A minibinder against Rickettsia bellii ribosomal protein uS5

The starting design is a 64-residue helical minibinder that rests its first two helices against uS5, a protein of the small ribosomal subunit of Rickettsia bellii. All structures and binding changes here come from a computational model, not from measurement.

Starting design: DLIEEMMLAAIDLKELMREKGITDKNSEGAIALRELIYVSYFSSEELRKFIKRLRRIIKKYENQ

Target: MSKVRKNEEALSEVLVDVNRVTKVVKGGRRFAFSAYVVVGDKAGRVGAGHGKAKEVNEAREKAKQAAKKKMMKVSLYQNRTIHHDVIGRSGAAKVVLRRAKAGTGVIAGGSMRAIFDSLGVHDIVAKSIGSTNVYTMIAATFDALKKLSSPKSIAARRDKKMNEIFIKSSDIQVNE

This is the structural model for those sequences.
Amino acid sequence: MSKVRKNEEALSEVLVDVNRVTKVVKGGRRFAFSAYVVVGDKAGRVGAGHGKAKEVNEAREKAKQAAKKKMMKVSLYQNRTIHHDVIGRSGAAKVVLRRAKAGTGVIAGGSMRAIFDSLGVHDIVAKSIGSTNVYTMIAATFDALKKLSSPKSIAARRDKKMNEIFIKSSDIQVNE
Amino acid sequence: DLIEEMMLAAIDLKELMREKGITDKNSEGAIALRELIYVSYFSSEELRKFIKRLRRIIKKYENQ
């Protein structure tokens, strides 16, 4: 992946949902709009956000800005997939993300696919279980992404585990 | 603004489906609404076609 100077206007933006909502104000009820947006740089950063406004374009822009503030970095294996399988949860929604071989593509439901495309994942298998609500599915997917271990974290855990095994083996040899 | 027009049409379709009790996930309306996530990849021509599709479905349901 070649690195070029990033432009914030070059972020991918995916409109996930848009609704008319009731906004309670002094003097009664008024209608407003809400939007739910996923943004990403296709290079390991992705975020999702909501926005509400009197006009639909304003709602979308607010959702985009909220998503930018919530962007997180995800360490990707070979810049194409996740390092290991992981499960995410939010409410009744459960998502299972599985590492996939090169050439598999993104096998995921629509809302999850928006996240992976924006993140820059090329190969992943994802299943959702339970709720079909788009908001909870996205929240569960982000919960799963937060649980992913980086290569450094995995290596550190392996080194600690290997050291513990080696110490045990040495203890056994000494006592035997 | 084509994106604004599209968003308003999508909202209108969602509300009309709710009013008419259209809950079939395989209905034309439901299928079209699931394609919202691909709108960011549409050319202006593709977006205009999508807007026309949304409006056609709306008129179809209004006549039911």

On the binder's first helix, Met7, Leu8 and Ile11 cover a patch that includes target Leu15, Val18, Phe33 and Val56. Binder Asp12 and Glu15 form salt bridges with target Arg20, and binder Lys14 forms one with target Asp17. The second helix lies near target Glu13 and Val14.

Trial 1 makes I37P, V39S and S40L in the second helix. Binder Ile37 touches target Val14 and Gly110, Val39 has no stable contact, and Ser40 hydrogen-bonds to the backbone of target Glu13. When these mutations are introduced, the predicted complex is slightly tighter, and the variant becomes the template, the best design so far and the basis for further mutations. Pro37 only grazes the target, but Leu40 lies against target Glu13, Leu15 and Arg60, and binder Leu36 and Tyr41 join the interface. Broader packing may explain the gain, though no single mutation can be credited.

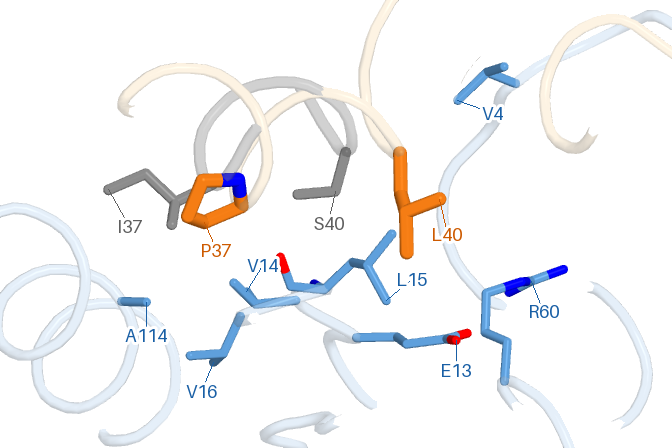
I37P and S40L near target Glu13, Val14, Leu15 and Arg60, with old side chains gray, new ones orange and target residues blue. The close-ups each come from a single predicted structure, whose polar contacts are dashed; the text goes by what most predictions agree on, which may be fewer bonds.

Trial 2 makes A10V and L16V in the first helix, where neither old residue has a lasting target contact. Predicted binding improves over the template, and both are kept. Val10 reaches target Val18, while binder Val16 stays off the interface, and binder Glu4 regains a hydrogen bond to target Asn57. The larger side chain at position 10 plausibly fills a small hydrophobic gap.

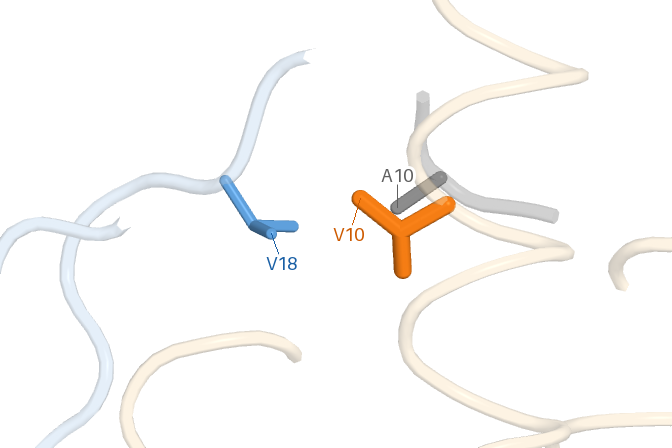
A10V beside target Val18.

Trial 3 combines V10A, L40F and Y41S. Val10 touches target Val18, Leu40 rests on target Glu13 and Leu15, and Tyr41 brushes target Ser12 through Val14. In this variant, modelled recognition is far poorer than in the template. Ala10 hardly reaches target Val18 and Ser41 loses contact, although Phe40 still meets the strand. Lost packing or an awkward fit for the ring could be responsible.

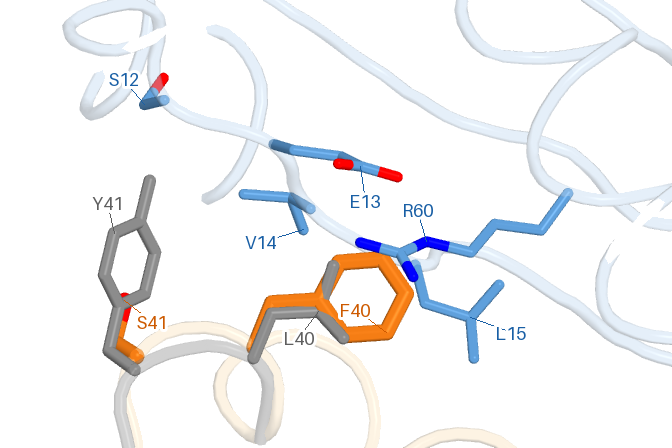
L40F and Y41S with target Ser12 through Leu15 and Arg60.

Trial 4 makes K25P in a loop and F50Y in the third helix, both off the interface. Compared with the template, they produce roughly equivalent predicted binding and are not kept. Neither new residue engages the target. Binder Glu4 loses its hydrogen bond to target Asn57, which suggests that bond matters little.

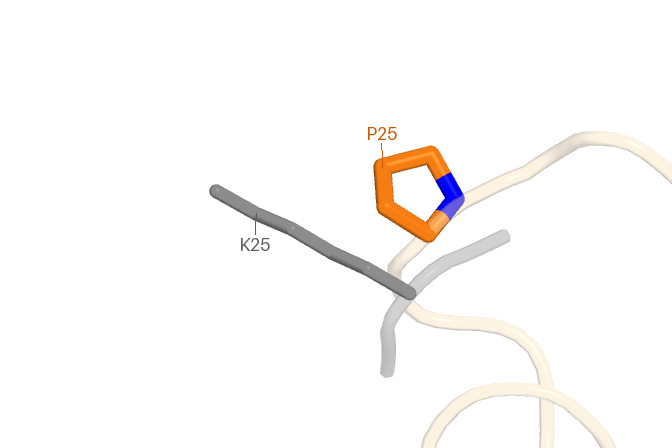
K25P, with no target residue close enough to draw.

Trial 5 makes I11D, D12W and K14T. Ile11 contacts target Val18, Asn19, Arg20 and Phe33, and Asp12 pairs with target Arg20. Lys14 pairs with target Asp17 and hydrogen-bonds to target Asn19 and the Val18 backbone. With these mutations, the predicted complex is far weaker. The model cannot place the binder reliably, probably because a charge replaces a central hydrophobic residue while salt bridges are also removed.

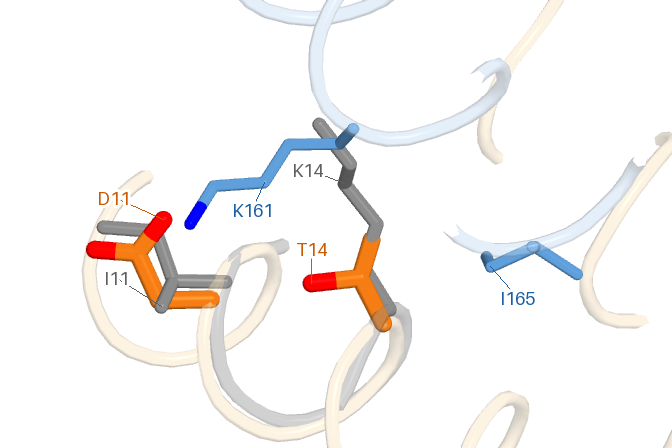
I11D and K14T, with the old binder overlaid on the new pose near target Lys161 and Ile165.

Trial 6 combines V10A, L36W and Y41M. Val10 meets target Val18, Leu36 lies on target Leu15 and Asp17, and Tyr41 skims the strand around target Glu13. Computed binding deteriorates sharply versus the template. Trp36 keeps the leucine's partners and adds target Val18, but Ala10 loses contact and Met41 leaves the strand. The bulky ring apparently does not compensate, and may itself fit poorly.

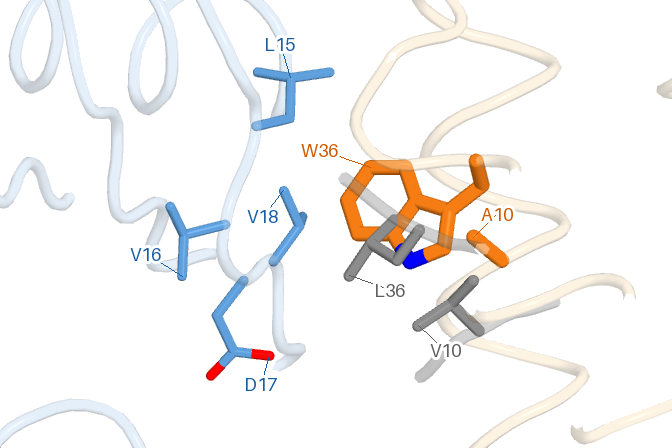
L36W and V10A against target Leu15 through Val18.

Trial 7 makes E35A in the second helix, F42M in the following loop and K49E in the third helix. None of the old residues consistently touches the target. In this variant, predicted recognition is slightly improved, and it becomes the template. The new residues also stay off the interface, so contacts do not explain the gain.

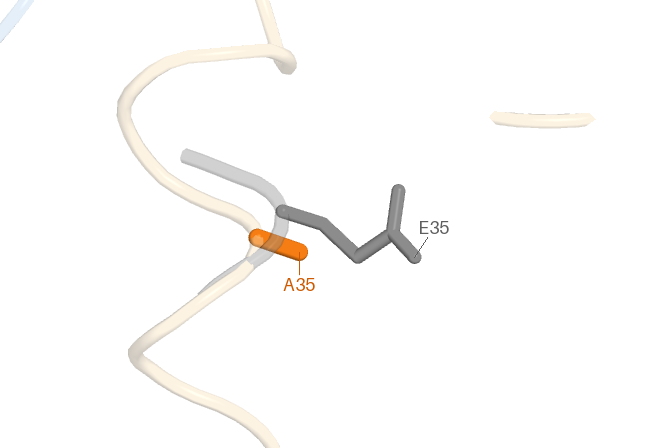
E35A, with no target residue within drawing distance.

Trial 8 makes A35E and Y41S. Ala35 has no target partner, while Tyr41 in this template hydrogen-bonds to the backbone of target Glu13. The pair produces about the same predicted binding as the template and is not kept. Neither new residue contacts the target, so the tyrosine's bond looks dispensable. That points toward V10A or L40F as the trouble in trial 3.

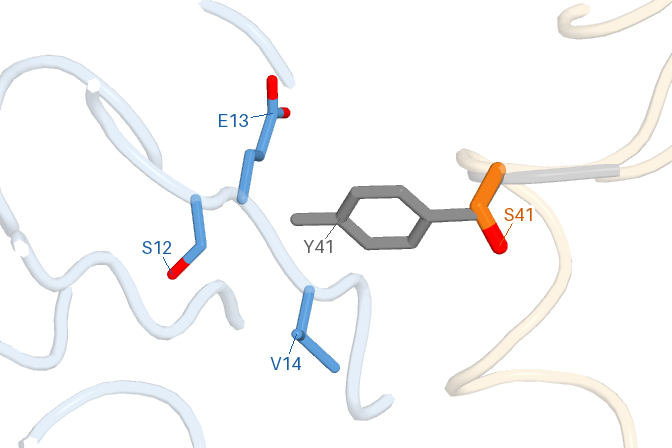
Y41S beside target Ser12, Glu13 and Val14.

Trial 9 combines M7L, P37F and L40N. Met7 spans target Leu15, Val18, Val56, Asn57 and Arg60. Pro37 grazes target Val14, Leu15 and Ala114, and Leu40 covers target Glu13 and Leu15. When these mutations are introduced, the modelled complex is far weaker. Leu7 retains only target Leu15 and Val56, Phe37 reaches target Val14, Val16, Gly110 and Ser111, and Asn40 hydrogen-bonds to target Glu13 and Arg60. The new contacts seem unable to replace the packing lost at positions 7 and 40.

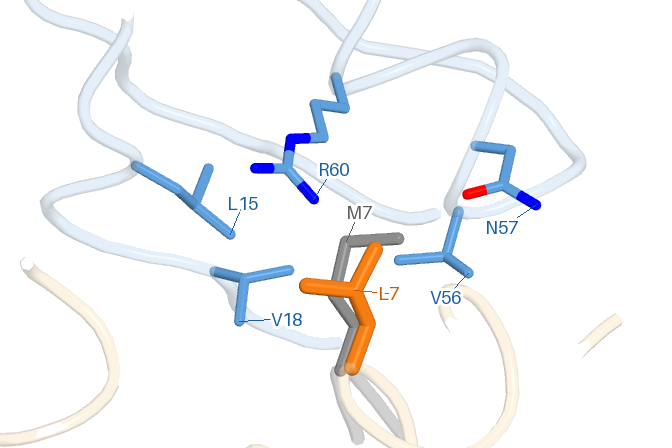
M7L among target Leu15, Val18, Val56, Asn57 and Arg60.

Trial 10 restores starting residues through V10A, P37I and L40S. In the template these positions touch target Val18, the area around target Val14, and target Glu13 and Leu15, respectively. Predicted binding deteriorates. Ile37 packs more extensively than proline and Ser40 hydrogen-bonds to the target backbone, but Ala10 scarcely reaches target Val18. Nonpolar contact at positions 10 and 40 appears to be worth more.

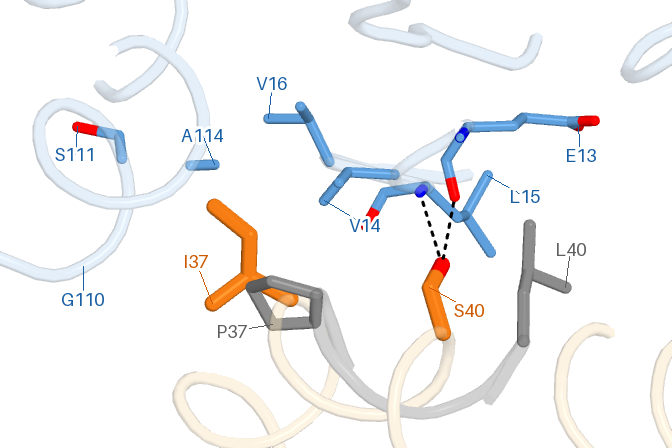
P37I and L40S with target Glu13 through Val16, Gly110, Ser111 and Ala114.

Trial 11 makes P37I, Y41L and M42N. Pro37 sits lightly by target Val14, Tyr41 bonds to target Glu13, and Met42 has no partner. Computed recognition is far poorer than in the template, and no dependable pose emerges. The cause is unclear, since Ile37 docks in other designs and Tyr41 is replaceable in trial 8.

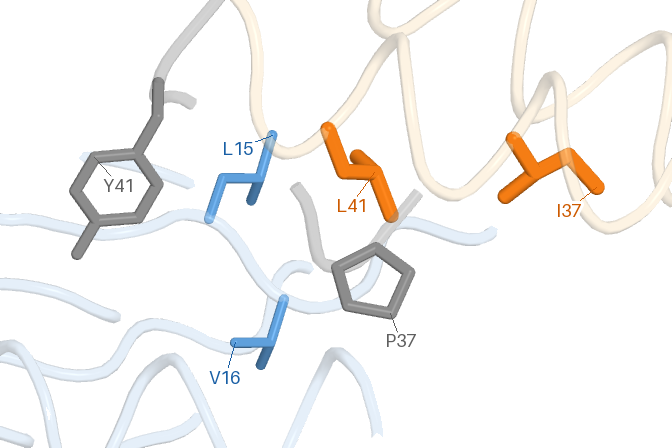
Y41L and P37I, with the old binder overlaid on the new pose near target Leu15 and Val16.

Trial 12 combines K14E, P37L and Y41K. Lys14 engages target Asp17, Val18 and Asn19, while Pro37 and Tyr41 lie along target Glu13 through Leu15. Compared with the template, these mutations produce much looser predicted binding. The binder's placement becomes uncertain. Repulsion between Glu14 and target Asp17 is a likely contributor, though it is not tested alone.

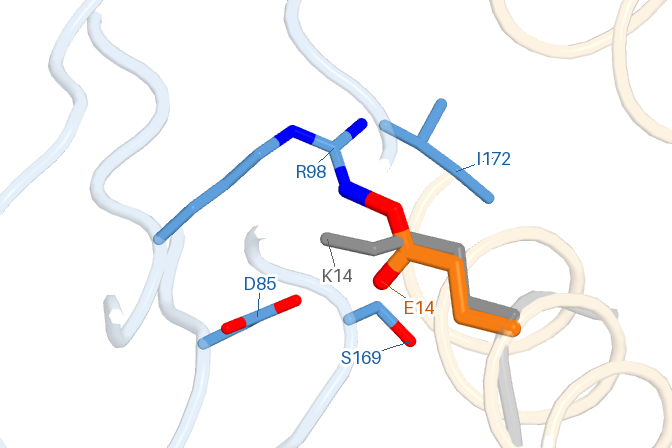
K14E, with the old binder overlaid on the new pose near target Asp85, Arg98, Ser169 and Ile172.

Trial 13 makes L8Y and P37F. Leu8 rests on target Phe33 and Val56, and Pro37 brushes target Val14, Leu15 and Ala114. With both introduced, the predicted complex is essentially no different, and the template stands. Tyr8 keeps the leucine's partners and Phe37 packs as in trial 9, while binder Ile11 loses target Arg20. Both sites seem to tolerate a ring, making Phe37 an unlikely cause of the loss in trial 9.

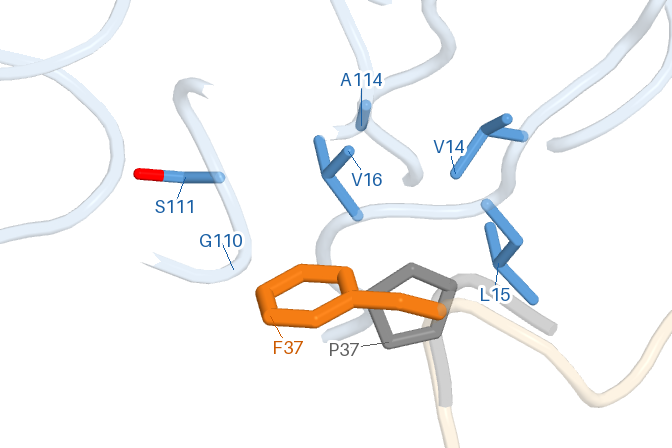
P37F near target Val14 through Val16, Gly110, Ser111 and Ala114.

Trial 14 makes I3Y, M7D and Y38D. Ile3 lightly touches target Asn57 and Arg60, Met7 sits between that helix and the target strand, and Tyr38 grazes target Arg113. Modelled binding deteriorates greatly versus the template, leaving no reliable pose. Burying aspartate in the methionine's largely nonpolar site is probably costly, though the other mutations may contribute.

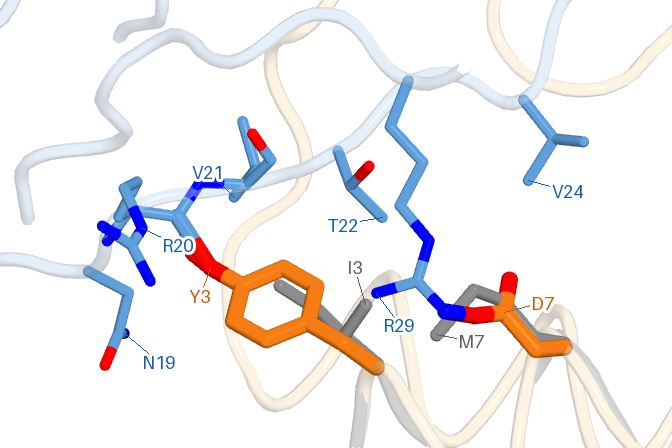
M7D and I3Y, with the old binder overlaid on the new pose near target Asn19 through Thr22, Val24 and Arg29.

Trial 15 pairs M7L with Y41M. Met7 bridges the target's strand and helix, and Tyr41 bonds to the backbone of target Glu13. In this variant, predicted recognition is poorer than in the template. Leu7 again loses target Val18, Asn57 and Arg60, and Met41 makes no lasting contact. Given trial 8, the shorter reach of branched leucine is the likelier cause.

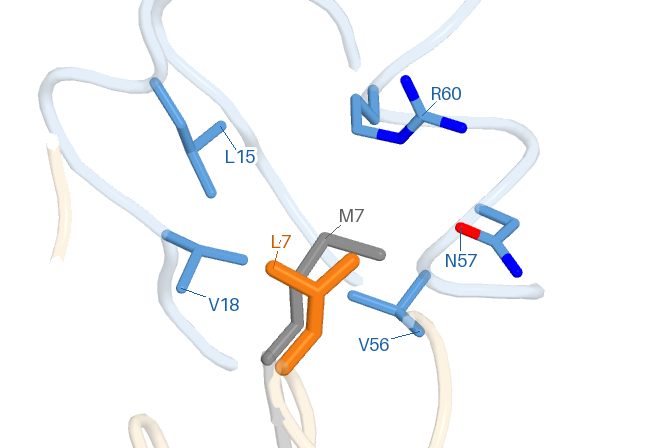
M7L with target Leu15, Val18, Val56, Asn57 and Arg60.

The best design overall is the template from trial 7, carrying A10V, L16V, E35A, P37 in place of isoleucine, V39S, S40L, F42M and K49E. Its predicted binding is far better than that of the starting design, and its interface is modelled with confidence.

Final design: DLIEEMMLAVIDLKEVMREKGITDKNSEGAIALRALPYSLYMSSEELREFIKRLRRIIKKYENQ

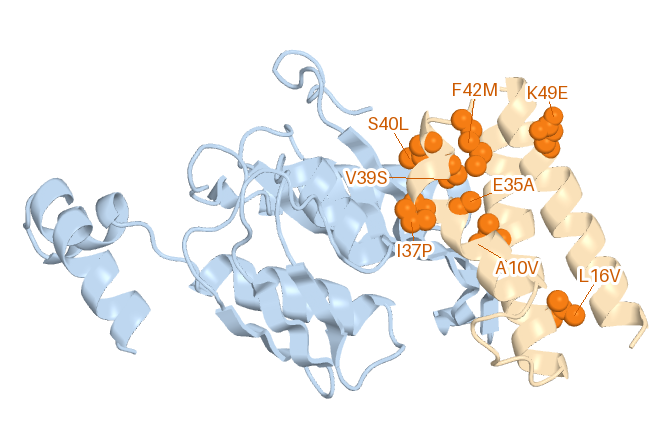
The final complex, with the target pale blue, the binder pale orange and side chains that differ from the start as orange spheres.

The predictions favor a binder whose first helix presents a hydrophobic face to target Leu15, Val18, Phe33 and Val56. That means a long, flexible methionine at position 7, valine at 10 and isoleucine at 11, with leucine or tyrosine at 8. Complementary charges border this face, with binder Lys14 opposite target Asp17, and binder Asp12 and Glu15 opposite target Arg20. On the second helix, the predictions favor leucines at 36 and 40 over target Leu15, while positions 37 and 41 tolerate some substitutions.

The changes to avoid, all inferred from combined mutations, are acidic residues at binder positions 7, 11 or 14, leucine at 7, alanine at 10, large rings at 36 or 40, and small polar residues at 40. Extra contacts at the edges do not appear to make up for lost packing in the center.